# A helical minibinder on a Kehishuvirus zinc-ribbon protein

The binder covers a surface near the C-terminal end of the target sequence, formed by two helical stretches and the loop between them. The target is a zinc-ribbon domain-containing protein from an unclassified Kehishuvirus, possibly just one domain of it. All structures and binding effects here come from computation, not experiment.

Target: METKYKPVIGTKYGLWTVISEQVKQGSVKLGTTQRTAYWKVRCECGRESWRSAYNLTHGITNSCKSCCKCPNDVNTFINNYYKRVVRRADREGFECNVTPKYLEELYLSQGKKCALSGLDLEFAPQYRKLNDQNVSLDRIDPTKGYIMGNVQWVHKHINMMKWKLSQEEFIKLCSLVAGYSKCL

Starting binder: GDEERLEAPMRLRQLALRALRRRLPSTPRDSPERRSLQRFIREIQRQMAQIKRDFRQQQRRRRRRRRR

Modelled complex:
């Protein structure tokens, strides 16, 4: 089957970049005989695939499967993060009564900023892994579980510095550091 | 990375310890203030030791999972 538009090497379609000339019939997909032309494309994440001109030019495909699964809204990212929170709570023996909706509302109520430092928070919205976001769910009292009123969104580096301290203990420690920086 | 999991909590405590040690000589001897600072110094030192132990344990668990 012939297409009206022929991709050229270097052309971008969403996250795809065309990296080959046209290949016709059969050999593009193992185990099948194809009558359409395909071009090799590379996603920005480095994955490669073979796509037809029709699918590329009509926006049917804009990225590899992994990048396509990186949703654009906060609710979907928080749902995926929530699953990890539930698993962690179960593994460590902590109660968990927070919900994805509660966590989303909490994130928005914090103005998308770290509850402790005011640093901007970002989930990984595109083709990045969930672990590449700079957010972490912090337990205000580390002796309690992931329960409503005991969690907040914080920047992951802040949470690493807090370690196992309560929020009160952590703020006290930071106040000492800040005092030193003001010419003790 | 793995290094940040050790360095970030340690550096904050190193800075705090430095601040407390600089304050200590200016406090009256045998005062409640001096005893409070000394207690805080000991607590920070205890936390730093535990952070190092936790990091070593985490590294051991990761090696065991890779070996099976």
């Amino acid at each position: 089957m012939e297409t009206k538009y022929k991709p050229v090497i270097g052309t971008k379609y969403g996250l795809w970049t065309v990296i080959s000339e046209q290949v016709k019939q059969g050999s593009v997909k193992l185990g099948t005989t194809q009558r359409t032309a395909y071009w090799k494309v590379r996603c920005e994440c480095g994955r490669e695939s073979w796509r037809s001109a029709y699918n590329l030019t009509h926006g049917i495909t804009n990225s590899c499967k992994s990048c396509c699964k990186c949703p654009n809204d906060v609710n979907t990212f928080i749902n995926n993060y929530y699953k990890r929170v539930v698993r962690r709570a179960d593994r460590e023996g902590f109660e968990c009564n927070v919900t994805p909706k509660y966590l989303e509302e909490l994130y928005l109520s914090q103005g998308k900023k770290c509850a402790l430092s005011g640093l901007d928070l970002e989930f990984a919205p595109q083709y990045r892994k969930l672990n590449d976001q700079n957010v972490s769910l912090d337990r205000i009292d580390p002796t309690k579980g992931y329960i409503m009123g005991n969690v907040q969104w914080v920047h992951k580096h802040i949470n690493m510095m807090k370690w196992k301290l309560s929020q009160e203990e952590f703020i006290k420690l930071c106040s000492l550091v800040a005092g030193y920086s003001k010419c003790l | 990375g793995d290094e940040e999991r050790l360095e970030a909590p340690m550096r904050l405590r190193q800075l705090a310890l430095r601040a407390l040690r600089r304050r200590l000589p200016s406090t009256p001897r045998d005062s409640p203030e001096r005893r409070s600072l000394q207690r805080f110094i000991r607590e920070i030192q205890r936390q730093m030791a535990q952070i190092k132990r936790d990091f070593r344990q985490q590294q051991r668990r990761r090696r065991r999972r890779r070996r099976r």

The binder has 68 residues and meets the target with two helices. Every mutation is in the binder, and every residue numbered above 68 belongs to the target. Each step modifies the reference, the best design so far, and is compared with it.

## Tyr180 and the target's loop

Step 1. Any binding penalty from alanine 19 to serine with isoleucine 51 to asparagine?

Prediction: Yes, a penalty. In the reference, Ala19 on the first helix rests against Tyr180, and Ile51 on the second against Trp163. The variant has no reliable pose. Both replacements put polar groups beside aromatic rings, which may be costly, but their effects cannot be separated.

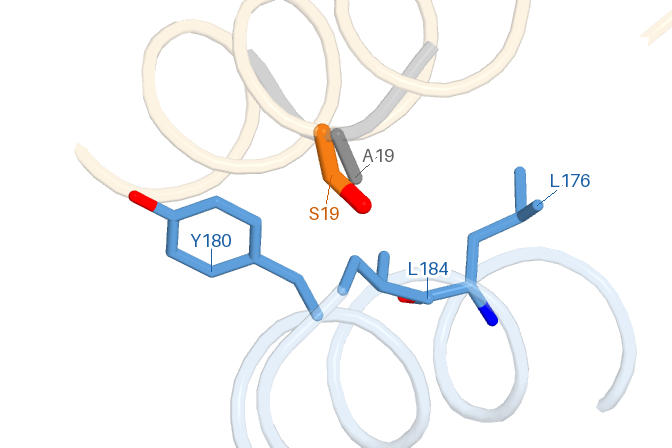
Alanine 19 to serine (old side chain gray, new orange) is overlaid on the reference pose near target residues Leu176, Tyr180 and Leu184 (blue). Each close-up shows one of several predicted models, with close polar atoms joined by dashes; the text counts only contacts that most of the models share.

Step 2. Do arginine 5 to lysine and aspartate 54 to leucine make the association less stable?

Prediction: Yes, it becomes less stable. Arg5 only grazes Met160, while Asp54 forms a salt bridge with Lys164 in the loop. The variant cannot be placed with confidence. Leucine cannot pair with a charge, making it the likelier, though unproven, cause.

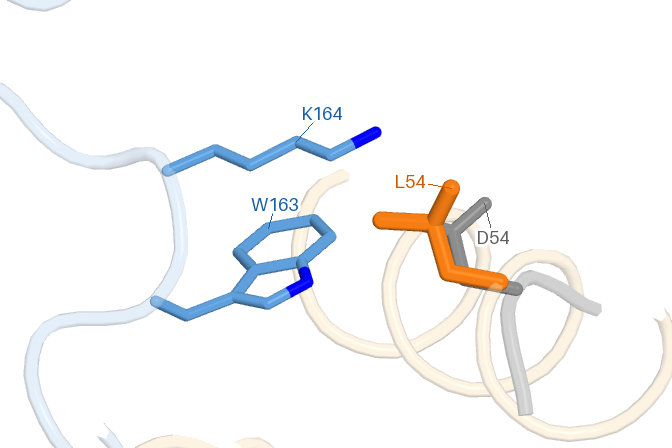
Aspartate 54 to leucine is overlaid on the reference pose near Trp163 and Lys164.

Step 3. Do leucine 15 to tyrosine and arginine 18 to lysine give better affinity than the reference has?

Prediction: No, about equal affinity. Tyr15 lies against Val177 as leucine does, but Lys18 loses arginine's hydrogen bond and packing with Tyr180. Elsewhere, Glu4 reaches Met160 and Arg23 reaches Tyr180, while Arg13 leaves Trp163 and Ala16 leaves Leu173. Gains and losses may cancel, and the starting design remains the reference.

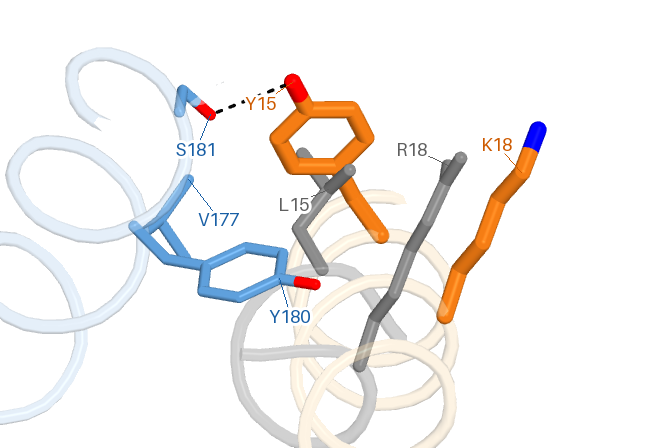
Leucine 15 to tyrosine and arginine 18 to lysine appear with Val177, Tyr180 and Ser181.

## Along the binder's first helix

Step 4. Any binding penalty from alanine 8 to tyrosine?

Prediction: None; it brings a large bonus. Ala8 hardly reaches Met160 and Met161. Tyr8 packs against both and against His157, with which it also forms a hydrogen bond. The ring probably covers nonpolar surface that alanine leaves open. This design becomes the reference.

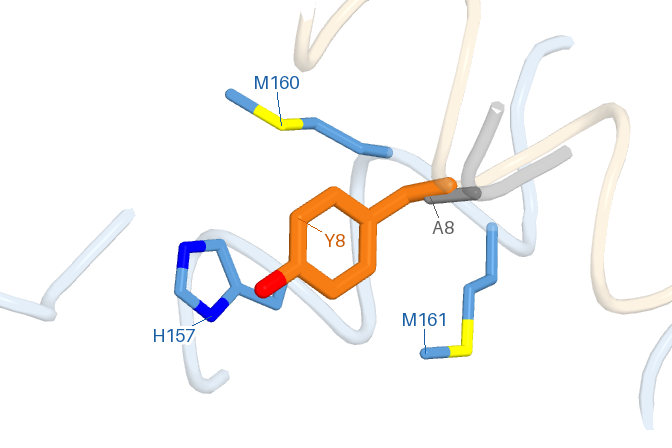
Alanine 8 to tyrosine appears with His157, Met160 and Met161.

Step 5. Do leucine 15 to histidine and alanine 19 to isoleucine make the association less stable?

Prediction: Yes, much less stable. Leu15 covers Val177 and Ala19 meets Tyr180, but the variant finds no dependable pose. Histidine may be too polar for the valine, or branched isoleucine too bulky for alanine's space.

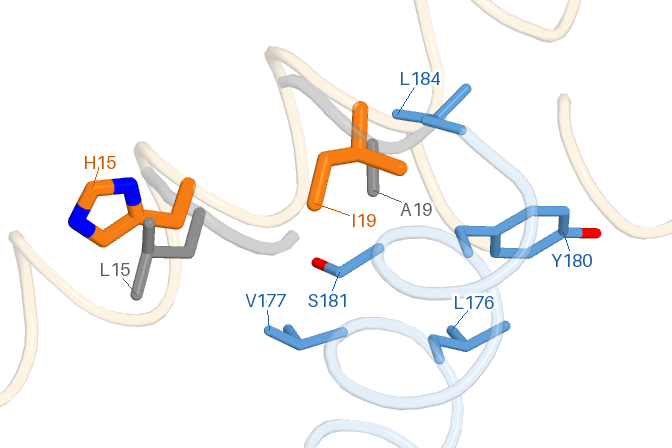
Leucine 15 to histidine and alanine 19 to isoleucine appear near Leu176, Val177 and Tyr180.

Step 6. Do proline 9 to leucine and leucine 12 to phenylalanine improve on the reference's affinity?

Prediction: No, affinity is far poorer. Pro9 sits against Met160, and Leu12 occupies a hydrophobic pocket formed by Met161, Phe170, Leu173 and Cys174. The variant's placement is uncertain. Enlarging two nearby side chains together may crowd this region, but neither can be blamed individually.

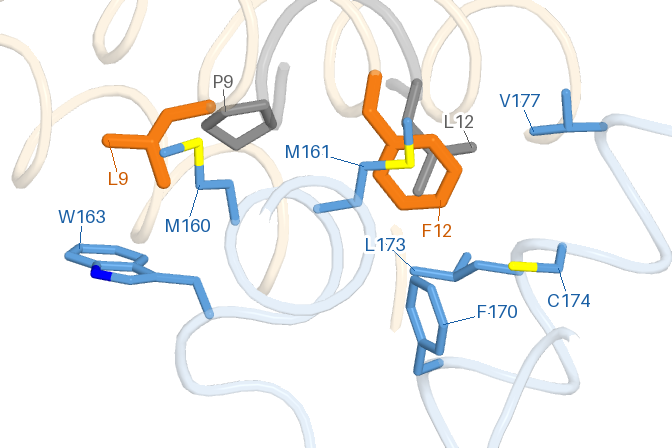
Proline 9 to leucine and leucine 12 to phenylalanine appear near Met160, Met161, Phe170 and Leu173.

Step 7. Any binding penalty from arginine 13 to leucine?

Prediction: Yes, a heavy penalty. Arg13 hydrogen-bonds to the backbone of Met161 and lies against Leu173. With leucine, no convincing pose emerges. Arginine's long side chain can donate hydrogen bonds to carbonyls exposed at the end of a helix, and leucine's cannot, so this single mutation probably removes an anchor.

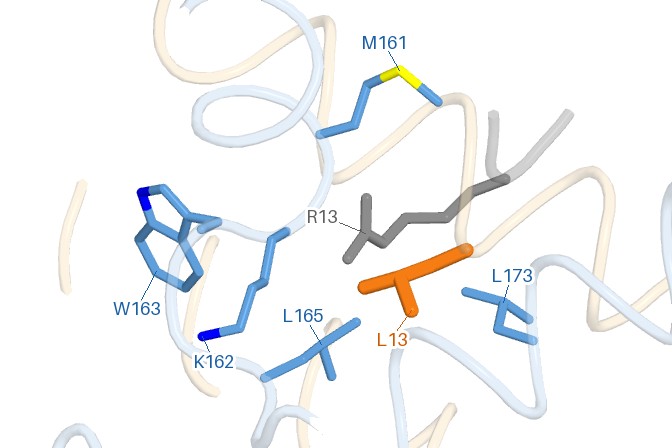
Arginine 13 to leucine appears near Met161, Lys162 and Leu173.

Step 8. Do alanine 16 to tyrosine and leucine 37 to asparagine make the association less stable?

Prediction: Yes, far less stable. Ala16 only brushes Leu173 and Val177, and Leu37 on the second helix only brushes Tyr180. The variant has no trustworthy pose. These faint contacts explain little, though tyrosine may not fit, or asparagine may loosen the binder's own fold.

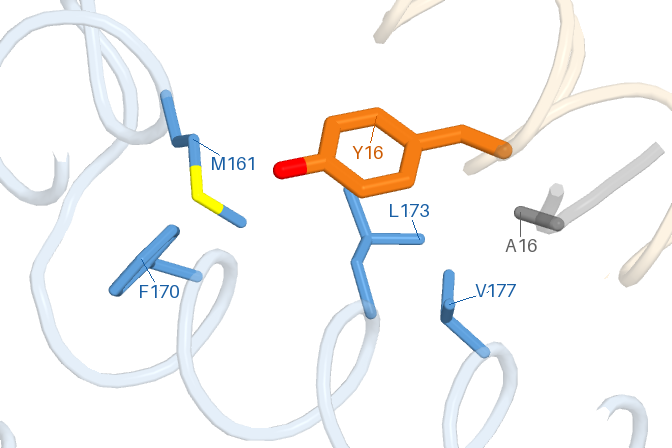
Alanine 16 to tyrosine appears near Met161, Phe170, Leu173 and Val177.

Step 9. Do arginine 13 to histidine and glutamine 50 to aspartate give better affinity than the reference has?

Prediction: No, much poorer affinity. Arg13 bonds to the Met161 backbone and Gln50 rests on Trp163, whereas the variant cannot be positioned reliably. Histidine can donate a hydrogen bond but may be too short here, and aspartate's charge may suit the tryptophan poorly.

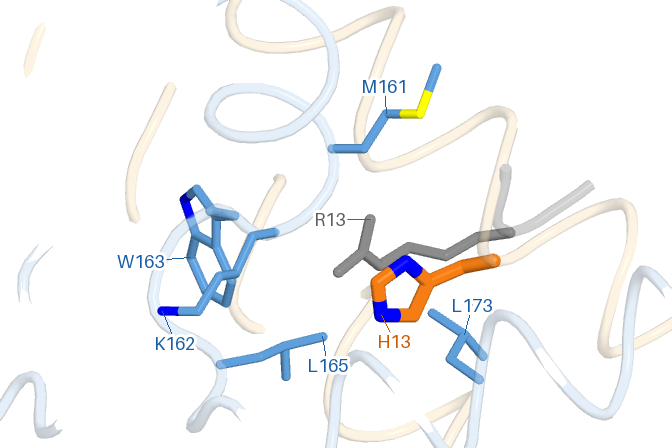
Arginine 13 to histidine appears near Met161, Lys162 and Trp163.

Step 10. Any binding penalty from arginine 13 to leucine with alanine 19 to tyrosine?

Prediction: Yes, a large one. The mutations replace the arginine bonded to Met161 and the alanine beside Tyr180, and the pose becomes uncertain. Leu13 alone is enough for such a result in step 7, so we learn only that Tyr19 does not rescue it.

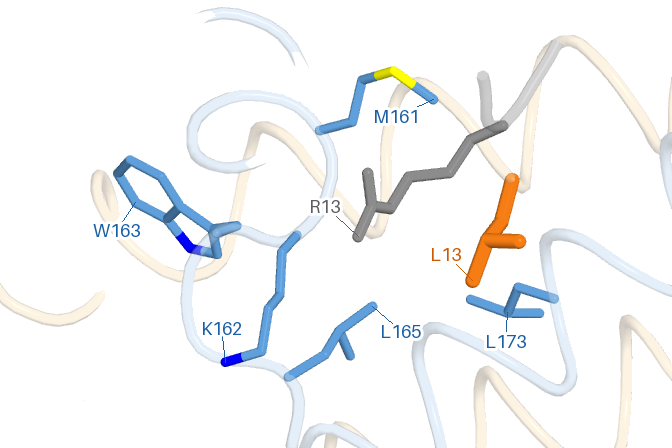
Arginine 13 to leucine appears with Met161, Trp163 and Leu173.

Step 11. Does glutamate 4 to glycine make the association less stable?

Prediction: Yes, stability falls. Glu4 packs against Met160 in the reference, while Gly4 scarcely touches it. Even a charged side chain offers carbon atoms for packing, and losing them probably matters. Glycine's flexibility may also fray the start of the helix.

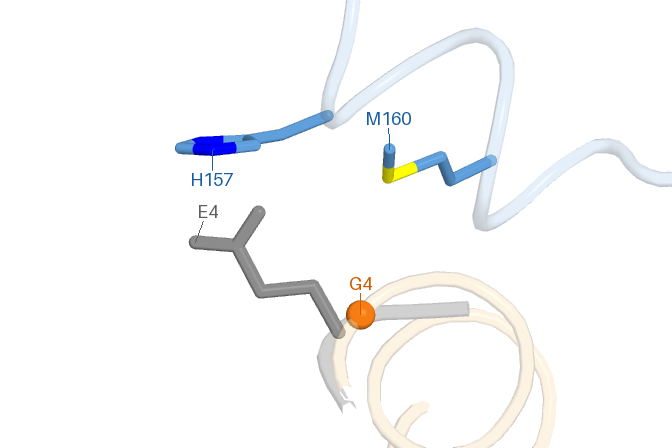
Glutamate 4 to glycine appears with His157 and Met160.

## Where both binder helices meet the target

Step 12. Do leucine 20 to arginine and isoleucine 51 to proline improve on the reference's affinity?

Prediction: No, affinity drops sharply. Leu20 packs against Tyr180 and Ile51 against Trp163, and the variant has no settled pose. Arginine brings charge to a largely nonpolar face, while proline tends to break helices. Either could be responsible.

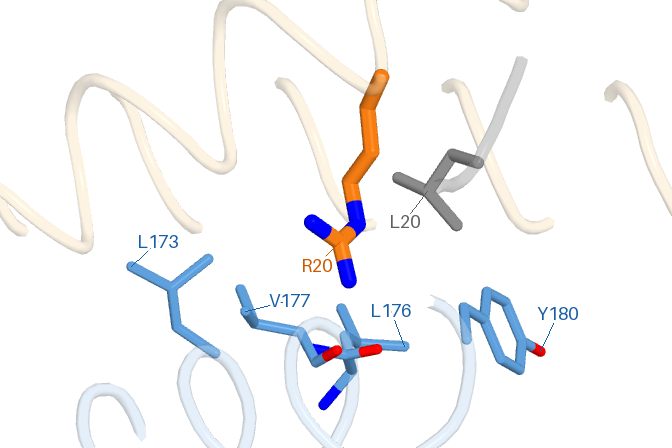
Leucine 20 to arginine is overlaid on the reference pose near Leu173, Leu176, Val177 and Tyr180.

Step 13. Any binding penalty from leucine 12 to phenylalanine with arginine 13 to histidine?

Prediction: Yes, a severe penalty. Both the pocket residue and its neighbor bonded to Met161 change, and no reliable pose results. Losing Arg13 could account for this, so the effect of Phe12 remains unknown.

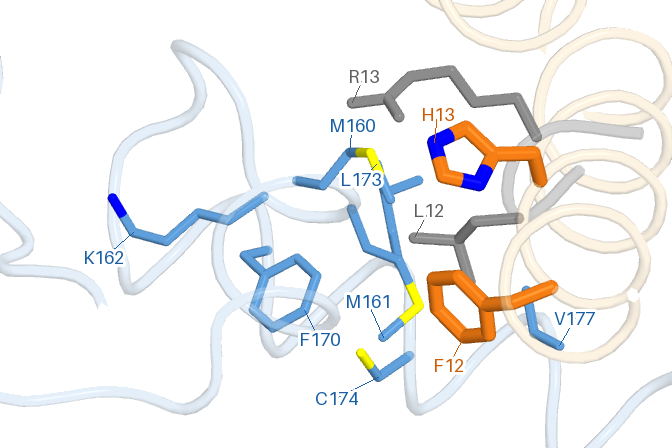
Leucine 12 to phenylalanine and arginine 13 to histidine appear near Met161, Lys162, Phe170 and Leu173.

Step 14. Do arginine 13 to histidine and glutamine 47 to asparagine make the association less stable?

Prediction: Yes, much less stable. The variant cannot be placed confidently. Gln47 lies on Trp163 in the reference, and the shorter asparagine might miss it. However, every variant lacking Arg13 fares this badly, which points to the lost backbone bond.

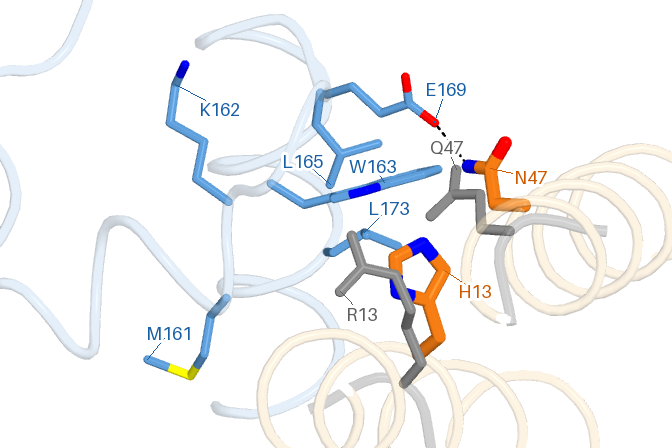
Arginine 13 to histidine and glutamine 47 to asparagine appear near Met161, Trp163 and Leu165.

Step 15. Does alanine 16 to leucine give better affinity than the reference has?

Prediction: No, poorer affinity. Leu16 packs against Leu176 and Val177, where alanine only skims Leu173 and Val177. Yet on the second helix, Phe40 loses Lys172 and Ile44 loses Leu173. The extra bulk seems to push that helix away, which would also fit the result with Tyr16.

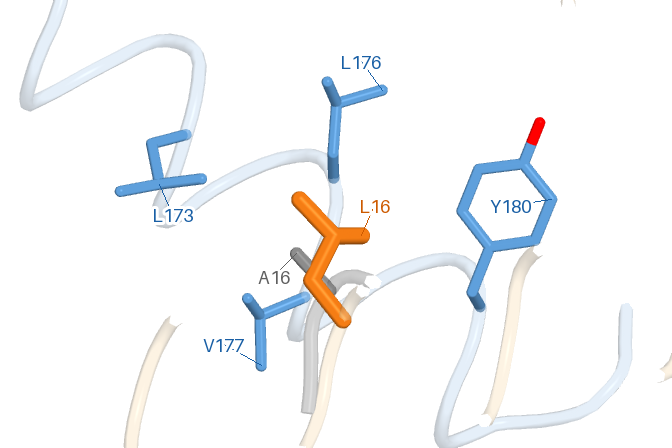
Alanine 16 to leucine appears with Leu173, Leu176 and Val177.

Step 16. Any binding penalty from leucine 12 to phenylalanine with phenylalanine 40 to leucine?

Prediction: None; there is a bonus. Phe12 keeps Met161, Phe170, Leu173 and Cys174 and adds Val177. Leu40 gives up phenylalanine's contact with Lys172 and makes no lasting replacement. Fuller occupation of the pocket is a plausible reason, but Phe12 is never tested alone, and steps 6 and 13 suggest that its partner mutation matters. Both mutations join Tyr8 in the new reference.

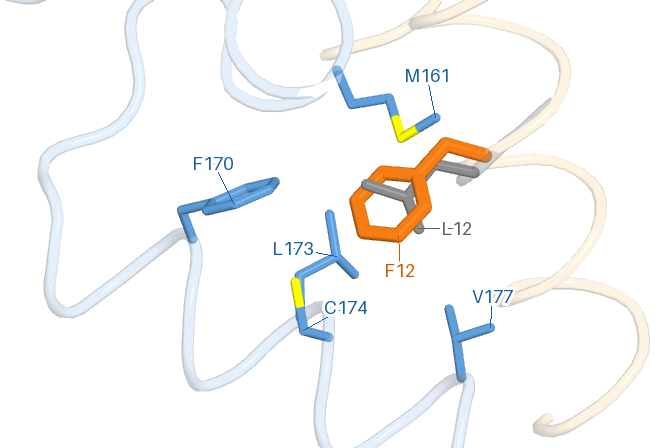
Leucine 12 to phenylalanine appears with Met161, Phe170, Leu173, Cys174 and Val177.

## The Met160 patch and the opposite edge

Step 17. Does proline 9 to leucine make the association less stable?

Prediction: Yes, it becomes less stable. Leu9 keeps proline's contact with Met160 and adds Trp163, while Ala19 gains Val177, Leu20 gains Leu173 and Leu40 gains Glu169. However, Glu4 leaves Met160, and Asp54 loses its hydrogen bond to Trp163 and its salt bridge with Lys164. Leucine may shift the binder unfavorably, consistent with step 6.

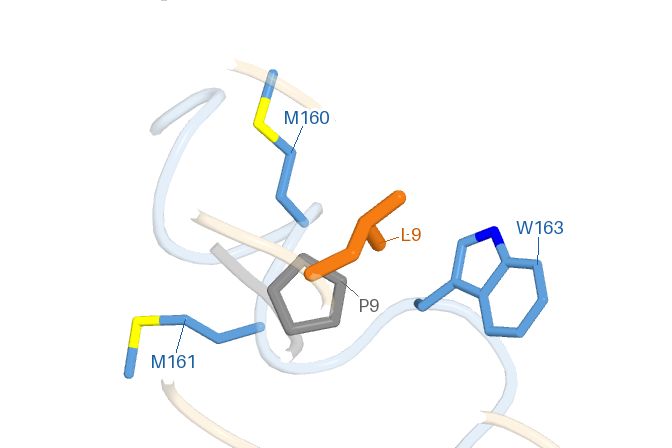
Proline 9 to leucine appears with Met160, Met161 and Trp163.

Step 18. Do tyrosine 8 to valine and arginine 22 to histidine improve on the reference's affinity?

Prediction: Yes, better affinity. Val8 keeps Met160 but gives up Met161 and His157, including the hydrogen bond. His22 packs against Tyr180, which Arg22 hardly reaches in the reference. Arg13 adds a hydrogen bond to the Lys162 backbone, Leu20 gains Leu173 and Leu40 gains Glu169.

Asp54 loses its bonds to Trp163 and Lys164 here too, so that loss need not be decisive. Ring contact at His22 and firmer anchoring by Arg13 may outweigh what Tyr8 provides, but neither mutation can take sole credit. Both are kept.

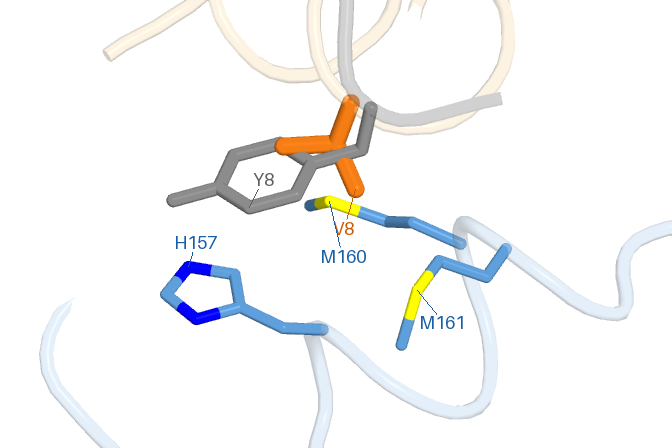
Tyrosine 8 to valine appears with His157, Met160 and Met161.

## What this target wants from a binder

The best design overall comes from step 18. It differs from the start at Val8, Phe12, His22 and Leu40, has a confidently modelled interface, and is predicted to bind far better.

Final binder: GDEERLEVPMRFRQLALRALRHRLPSTPRDSPERRSLQRLIREIQRQMAQIKRDFRQQQRRRRRRRRR

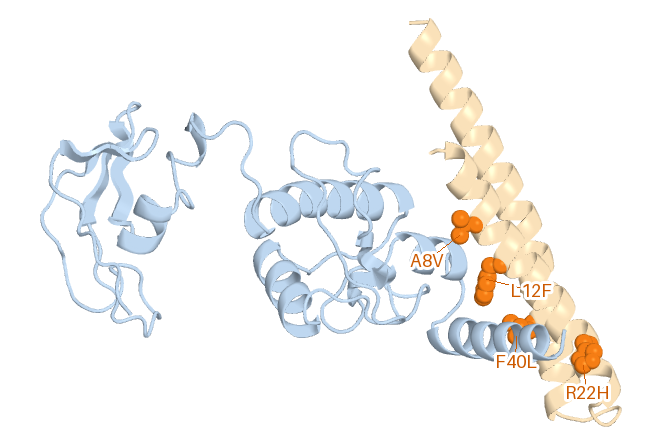
The final complex shows the target in pale blue and the binder in pale orange, with side chains that differ from the start as orange spheres.

The predictions favor a first helix centered on a large hydrophobic residue at position 12, in the pocket of Met161, Phe170, Leu173 and Cys174, with arginine at 13 bonding to the backbone of Met161 and Lys162. At one end, they favor covering Met160 with glutamate at 4, proline at 9 and something larger than alanine at 8. Tyrosine helps there as a single mutation, and valine serves alongside His22.

Further along, the favored design keeps leucines at 15 and 20 against Val177, Leu173 and Leu176, and small alanines at 16 and 19. Arg18, Ala19 and His22 gather around Tyr180. On the second helix, Leu40 meets Glu169, Ile44 meets Leu173, and Gln47, Gln50 and Ile51 cover Trp163.

The predictions most clearly disfavor replacing Arg13, and also count against glycine at 4, leucine at 9 and extra bulk at 16. Polar or helix-breaking replacements at 15, 19, 20 and 51 look risky too, though that evidence comes only from paired mutations.